# Design review of a minibinder against a Stigmatella aurantiaca dioxygenase subunit

The target is the predicted aromatic ring hydroxylating dioxygenase beta subunit from Stigmatella aurantiaca.

Target sequence: MSVYESVANLVAEYALAYDERDWDALIECFTPDASLTLRVAGGDRVGPFRGHAEIMRLMRGSAAAQDDRRRHVCTNLMVSPTGSGMAAARSYLTLLSVRDRRLTVLSTGTYTDEVALTEGTWRLRTRHLELDLPADDRLPG

Starting binder sequence: SEEEEEKENEEFFELIAELMYEILKYKYKKLVSKEDFDKIFEKVAEEVKEEIKKNPEANLFKLFKPKTKEAVELFLKGEYLKR

This is the structural model for those sequences.
């Protein structure tokens, strides 16, 4: 599998795992020392959330506080190798929600990622989300 | 250990504070300063700690979101920090 194909699968796995609440799959998307940051609507940077423990505490907590069906739709993936077993990735997020039989677009954003080959598997070392709007009535997740 | 859990909670509460501040800045027309928000959040965090002692499985985000929103709204009315 090419680097592009592997990173495309990683980005898809992240989105599917969160939306399906597959926490075992989600934790495996991250290196043990991974960090996650975000910025909401051009404000100040939030984070970093560091390591599996903090990242998964954020993910599980946010998902449990959400009562809609979400779809993290990731598109426009660009992957640039940056060294042995290292690459940069950039992609768009369209965050959809279904609630009370209504489909809405909650937000859009841009992911900026560093990915690393760790023990034969490509994983996120850093992920930054530039989120264009907060989710209307919930924490980002 | 209990000491490790308490330290991890305090560190994580600071991350929640950062996130809540950025979200609430967007929602309100009258901006709460970071200094005032930190005072508000400190009192909310004490309440959340007591709730977690009673219910260790409680979801932190479900606790923090409504309590912080209510406290900020009271502060904006001039009522909260007088307690």

Every effect described here is computed from a modelled structure of the complex, and neither the structures nor the effects are measured.

1. E11K, in the binder's first helix, is predicted to improve binding. E11 sits close to target E54, putting like charges side by side, whereas K11 forms a salt bridge with it. Turning repulsion into attraction is the likely source of the gain, which comes even though binder L19 loses its packing against target V46, L139 and P140. This mutant becomes the template.

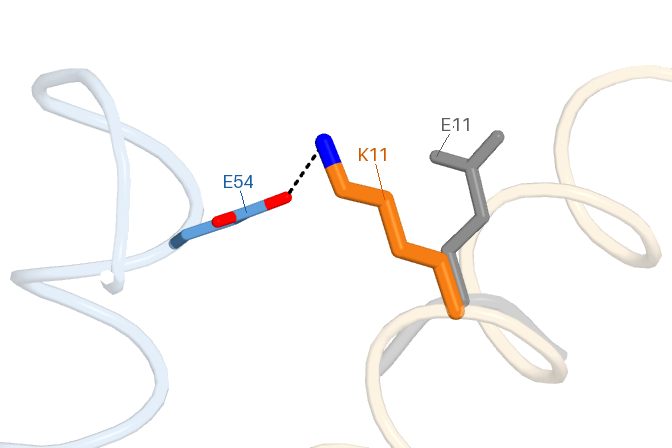
E11K beside target E54, with the old side chain in gray, the new one in orange and the target in blue. Only one of the repeated predictions is pictured each time, with dashes for its possible hydrogen bonds; the text counts only contacts that most of the models share.

2. L15F is predicted to impair binding. L15, one turn further along the helix, lies against target G47 and F49. The phenylalanine keeps F49 and reaches target L38, V46 and L58, but it leaves G47. Elsewhere, binder I23 gains packing on target P134 and binder E22 loses it on target V46. The ring's wider reach brings no benefit, perhaps because leucine's shape fits this spot better. The template keeps L15.

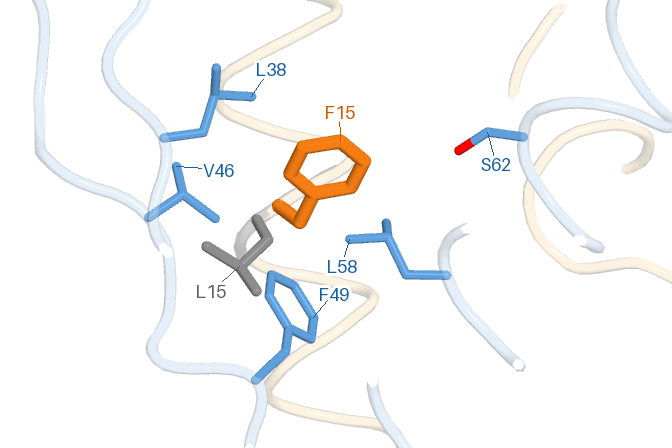
L15F with target L38, V46, F49, L58 and S62, the old binder overlaid on the new pose.

3. With L19N, predicted binding is greatly impaired. In the template, L19 of the first helix only grazes target L38 and V46. N19 lies against target P134 instead, and the binder shifts. Binder L15 and E18 lose their hold on target G47, and binder E22 comes away from target G43, while new polar contacts form near the start of the helix. A polar amide probably suits these nonpolar surroundings poorly, so even a lightly touching leucine may help set the pose. L19 stays.

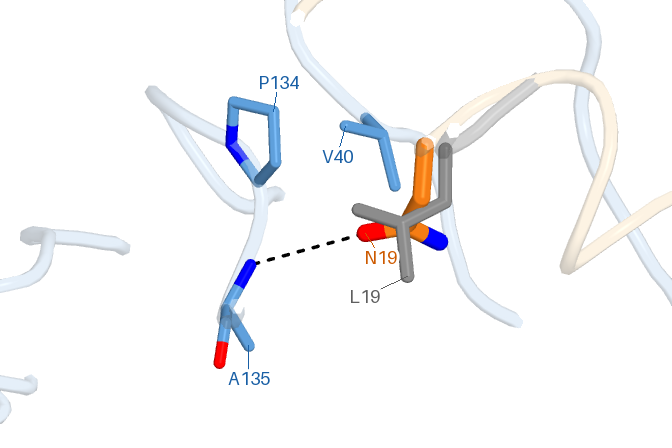
L19N with target V40, P134 and A135, the old binder superimposed on the new pose.

4. Y26F leaves predicted binding essentially unchanged. Both rings, late in the first helix, rest on target A41, L133 and P134. This suggests that the ring does the work and the tyrosine hydroxyl adds little. The template retains Y26.

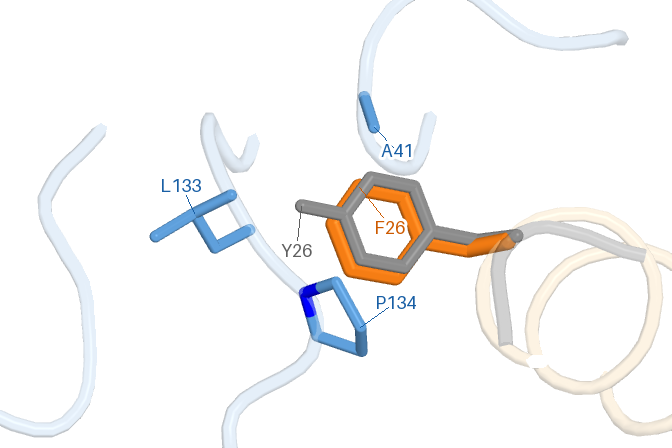
Y26F and target residues A41, L133 and P134.

5. K62V, in the binder's third helix, is predicted to impair binding. Valine touches target A65 just as lysine does, and the mutant even gains contacts elsewhere, including a hydrogen bond from binder K65 to the backbone of target D137. The contacts therefore do not explain the loss. Valine's short, beta-branched side chain may be less suited to this helical site. It is not kept.

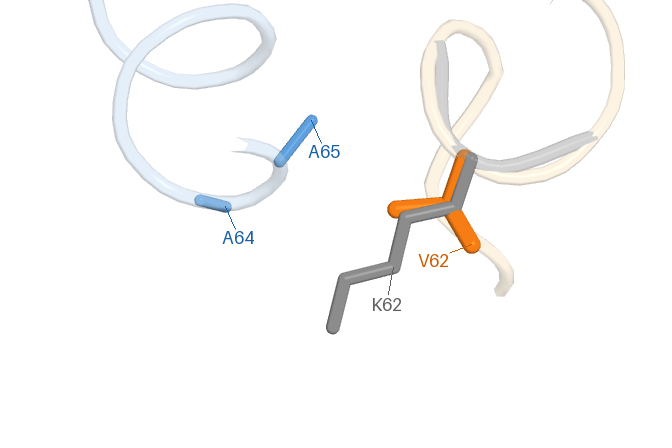
K62V next to target A64 and A65.

6. K62R makes no appreciable difference to predicted binding. Arginine preserves the packing on target A65 and adds a hydrogen bond to the backbone of target A64, while binder L19 regains target L139. Taken with the valine result, this suggests that a long, positively charged side chain serves here, with no evident reward for the extra bond. K62 remains in the template.

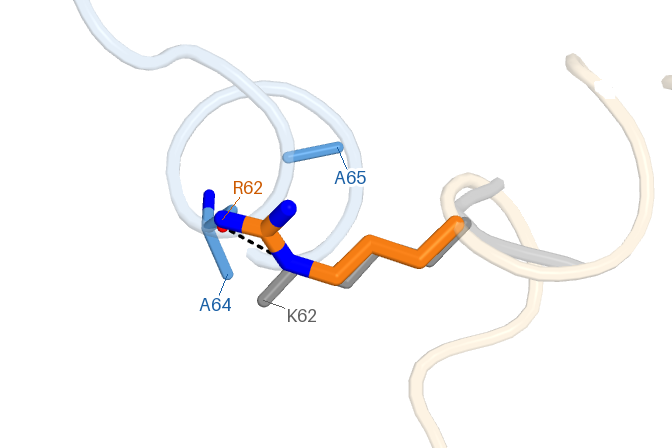
K62R next to target A64 and A65.

7. For I23N, the prediction is a severe impairment of binding. I23, in the first helix, makes only slight contact with target P134. N23 brushes P134, A135 and D136 of the same loop, and binder L19 settles onto target L38. Such small contact changes do not account for so large an effect. As at position 19, the cost may come from placing an amide where a nonpolar side chain belongs. The template keeps I23.

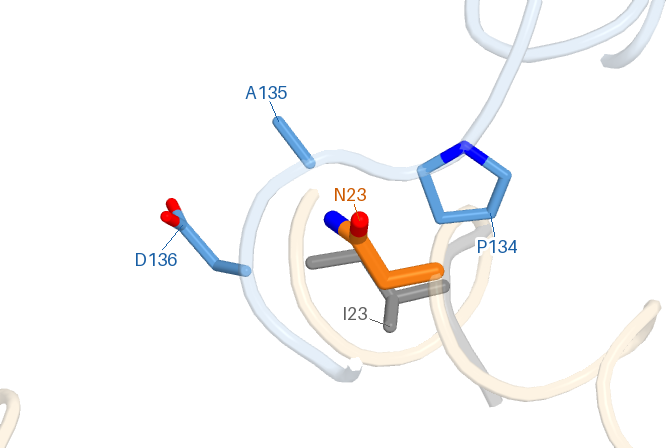
I23N beside target P134, A135 and D136.

8. K25V is predicted to impair binding. K25, also in the first helix, forms a salt bridge with target D44, whereas the short, uncharged valine makes no stable contact with the target. Binder L19 gains packing on target L38, but that apparently does not make up for removing a positive charge beside an acidic loop. K25 is retained.

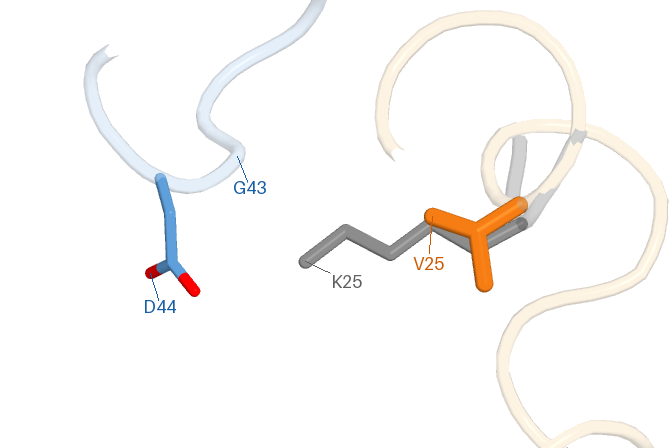
K25V near target G43 and D44.

9. F12L is predicted to impair binding sharply. F12, early in the first helix, lies against target F49, R57 and L58, and leucine keeps only R57. Leucine is still hydrophobic, so the result suggests that the size or flat face of an aromatic ring matters here. Such a face can lie along an arginine side chain in a way a branched one cannot. The mutation is dropped.

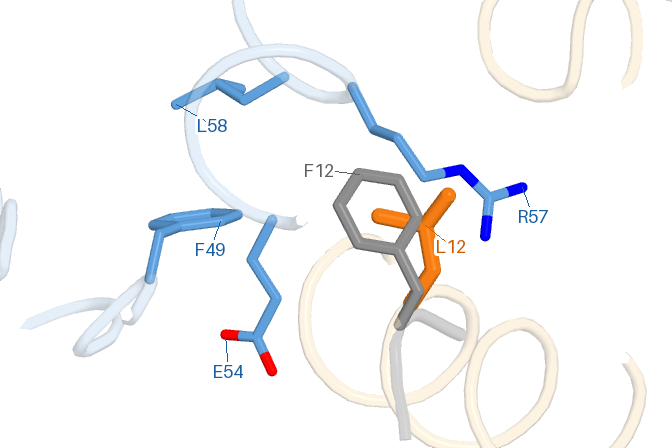
L12 in place of F12, with target F49, E54, R57 and L58.

10. L15I also greatly impairs predicted binding. Isoleucine holds on to target F49 but loses G47. Binder F12 comes off target F49, and binder E18 loses its hydrogen bond to the G47 backbone, although binder L19 packs more fully on target L38, V46 and L139. The isomers differ in where they branch, so shape is the likely issue. Both replacements at position 15 give up G47, which suggests that leucine fits particularly well against this glycine. The template is unchanged.

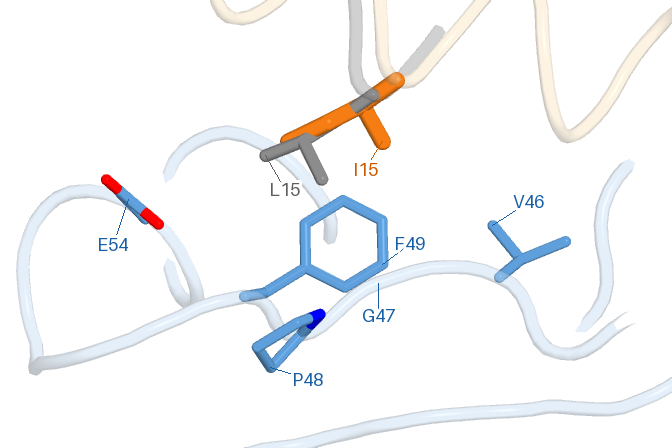
L15I among target V46, G47, P48, F49 and E54.

11. F12Y is predicted to improve binding. Tyrosine still lies against target R57 and now also hydrogen-bonds to its backbone. It gives up target F49 and L58, but binder I16 takes over the packing on F49 and binder L19 gains target L38. Binder E18 loses its bond to target G47. Since F12L loses the same partners with the opposite result, that loss alone cannot be decisive. An aromatic ring on R57, secured by a hydrogen bond, is the more plausible advantage. The template now carries E11K/F12Y.

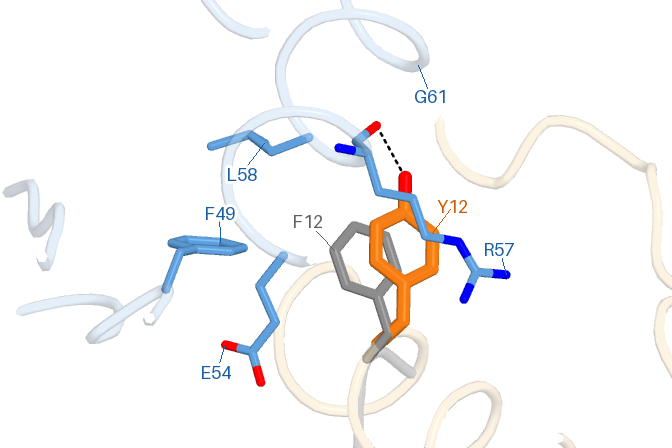
F12Y with target F49, E54, R57, L58 and G61.

12. A large impairment of binding is predicted for E22K. E22, in the first helix, packs against target G43, D44 and V46 and hydrogen-bonds to the D44 backbone, despite sharing that residue's charge. Lysine makes no salt bridge with D44. It moves to target V40, A41 and P134, and the pose shifts, costing binder Y12 its bond to target R57 and pulling binder I16 and L19 off target F49 and L38. The glutamate's backbone bond appears to be worth more than relief from the charge repulsion. E22 stays.

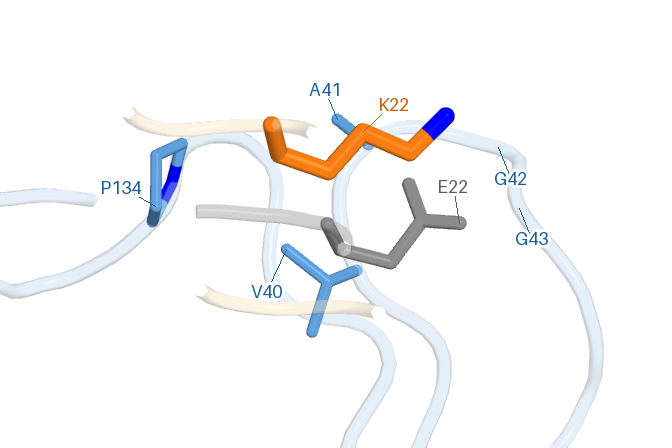
E22K with target V40, A41, G42, G43 and P134, the old binder overlaid on the new pose.

13. E18K is predicted to improve binding. In the current template, E18 of the first helix only packs against target V46. K18 keeps that contact, packs on target D44 and forms a salt bridge with it. Binder E22 loses V46 but remains bonded to the D44 backbone. Position 18 thus seems able to complement the loop's charge without dislodging E22. The template becomes E11K/F12Y/E18K.

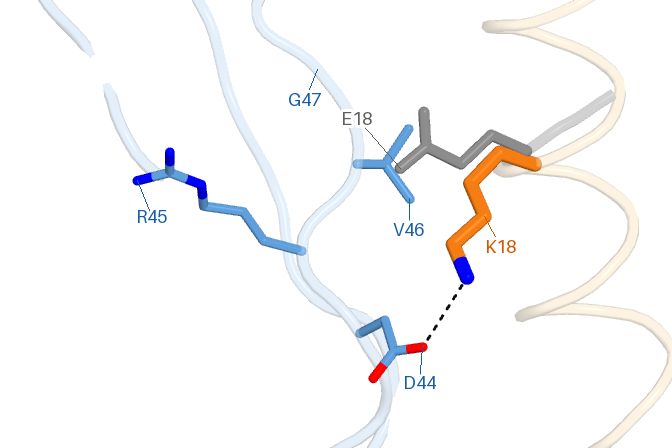
E18K alongside target D44, R45, V46 and G47.

14. K27E has a neutral effect on predicted binding. K27, late in the first helix, is only in marginal contact with target D136, and the glutamate rests on target P134 instead. Tolerance of a charge reversal suggests that this position contributes little electrostatically. The template keeps K27.

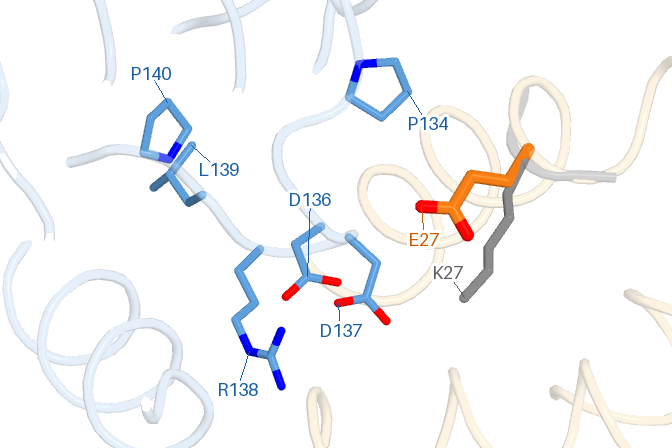
K27E near target P134, D136, D137, R138, L139 and P140.

15. Predicted binding stays about the same with A45S. This position lies in the binder's second helix, and neither alanine nor serine makes a lasting contact with the target, which fits the lack of effect. The mutation is not carried forward.

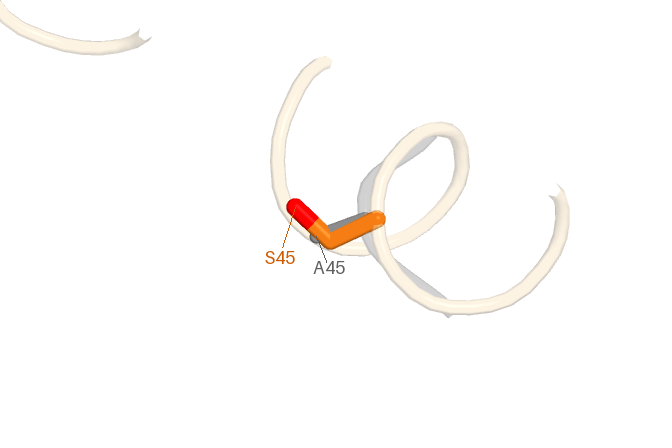
A45S, with no target residue close enough to be drawn.

16. E22K, now on the template containing K18, is again predicted to impair binding severely. E22 here packs on target G43 and D44 and bonds to the D44 backbone. With lysine, no reliable pose is obtained, so new contacts cannot be assigned. The repeated outcome supports the inference that E22 anchors the helix on this loop, and the glutamate is kept.

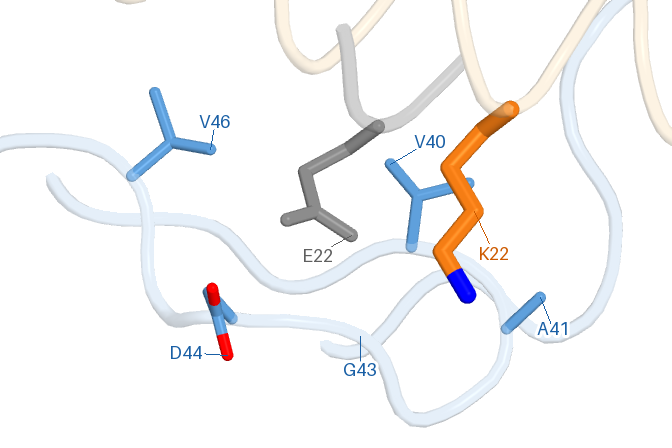
E22K with target V40, A41, G43, D44 and V46.

17. E22R is predicted to impair binding, though less drastically than lysine. Arginine trades the bond to target D44 for hydrogen bonds to the backbone of target V40 and A41, and it packs on those residues and G43. Binder K18 gains a bond to the backbone of target R45 but loses its salt bridge with D44. The new bonds may soften the loss, yet neither basic residue reproduces the glutamate's hold on D44. The template retains E22.

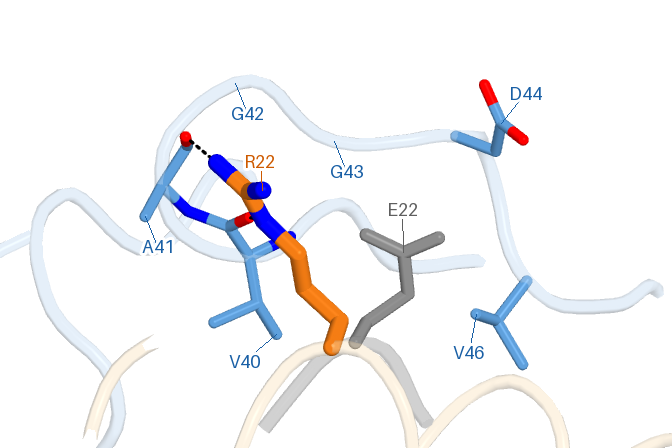
E22R with target V40, A41, G42, G43, D44 and V46.

The best design overall is E11K/F12Y/E18K. It has a confidently modelled interface and is predicted to bind far better than the starting binder.

Final binder sequence: SEEEEEKENEKYFELIAKLMYEILKYKYKKLVSKEDFDKIFEKVAEEVKEEIKKNPEANLFKLFKPKTKEAVELFLKGEYLKR

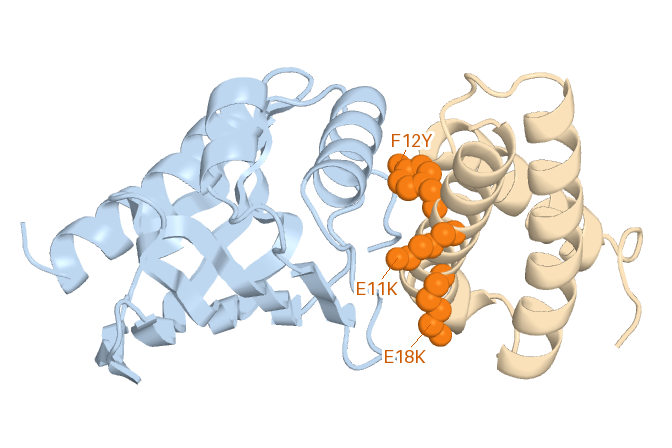
The whole final complex, with the target in pale blue, the binder in pale orange and the side chains that differ from the start as orange spheres.

The predictions favor an interface carried mainly by the binder's first helix, with lysines at 11 and 18 pairing with target E54 and D44. Lysine is also preferred to valine at 25, although its salt bridge is not among the final contacts. Position 12 favors an aromatic ring against target R57, ideally tyrosine with its hydrogen bond to the backbone. Position 22 favors glutamate bonded to the backbone of target D44, despite the like charges.

The nonpolar contacts come from binder L15 on target G47 and F49, I16 on F49, L19 on L38 and V46, and I23 on V40 and P134. Either tyrosine or phenylalanine at 26 covers target A41, L133 and P134. In the third helix, lysine or arginine suits position 62, next to target A65. Binder N9, N59 and F61 also touch the target but are untested, as is I16, while positions 27 and 45 tolerate the changes tried.

The predictions argue against leucine at 12, phenylalanine or isoleucine at 15, asparagine at 19 or 23, a basic residue at 22, and valine at 25 or 62. On this target they reward charge pairing where it leaves the backbone anchor and the nonpolar fit intact, and added contacts alone are a poor guide.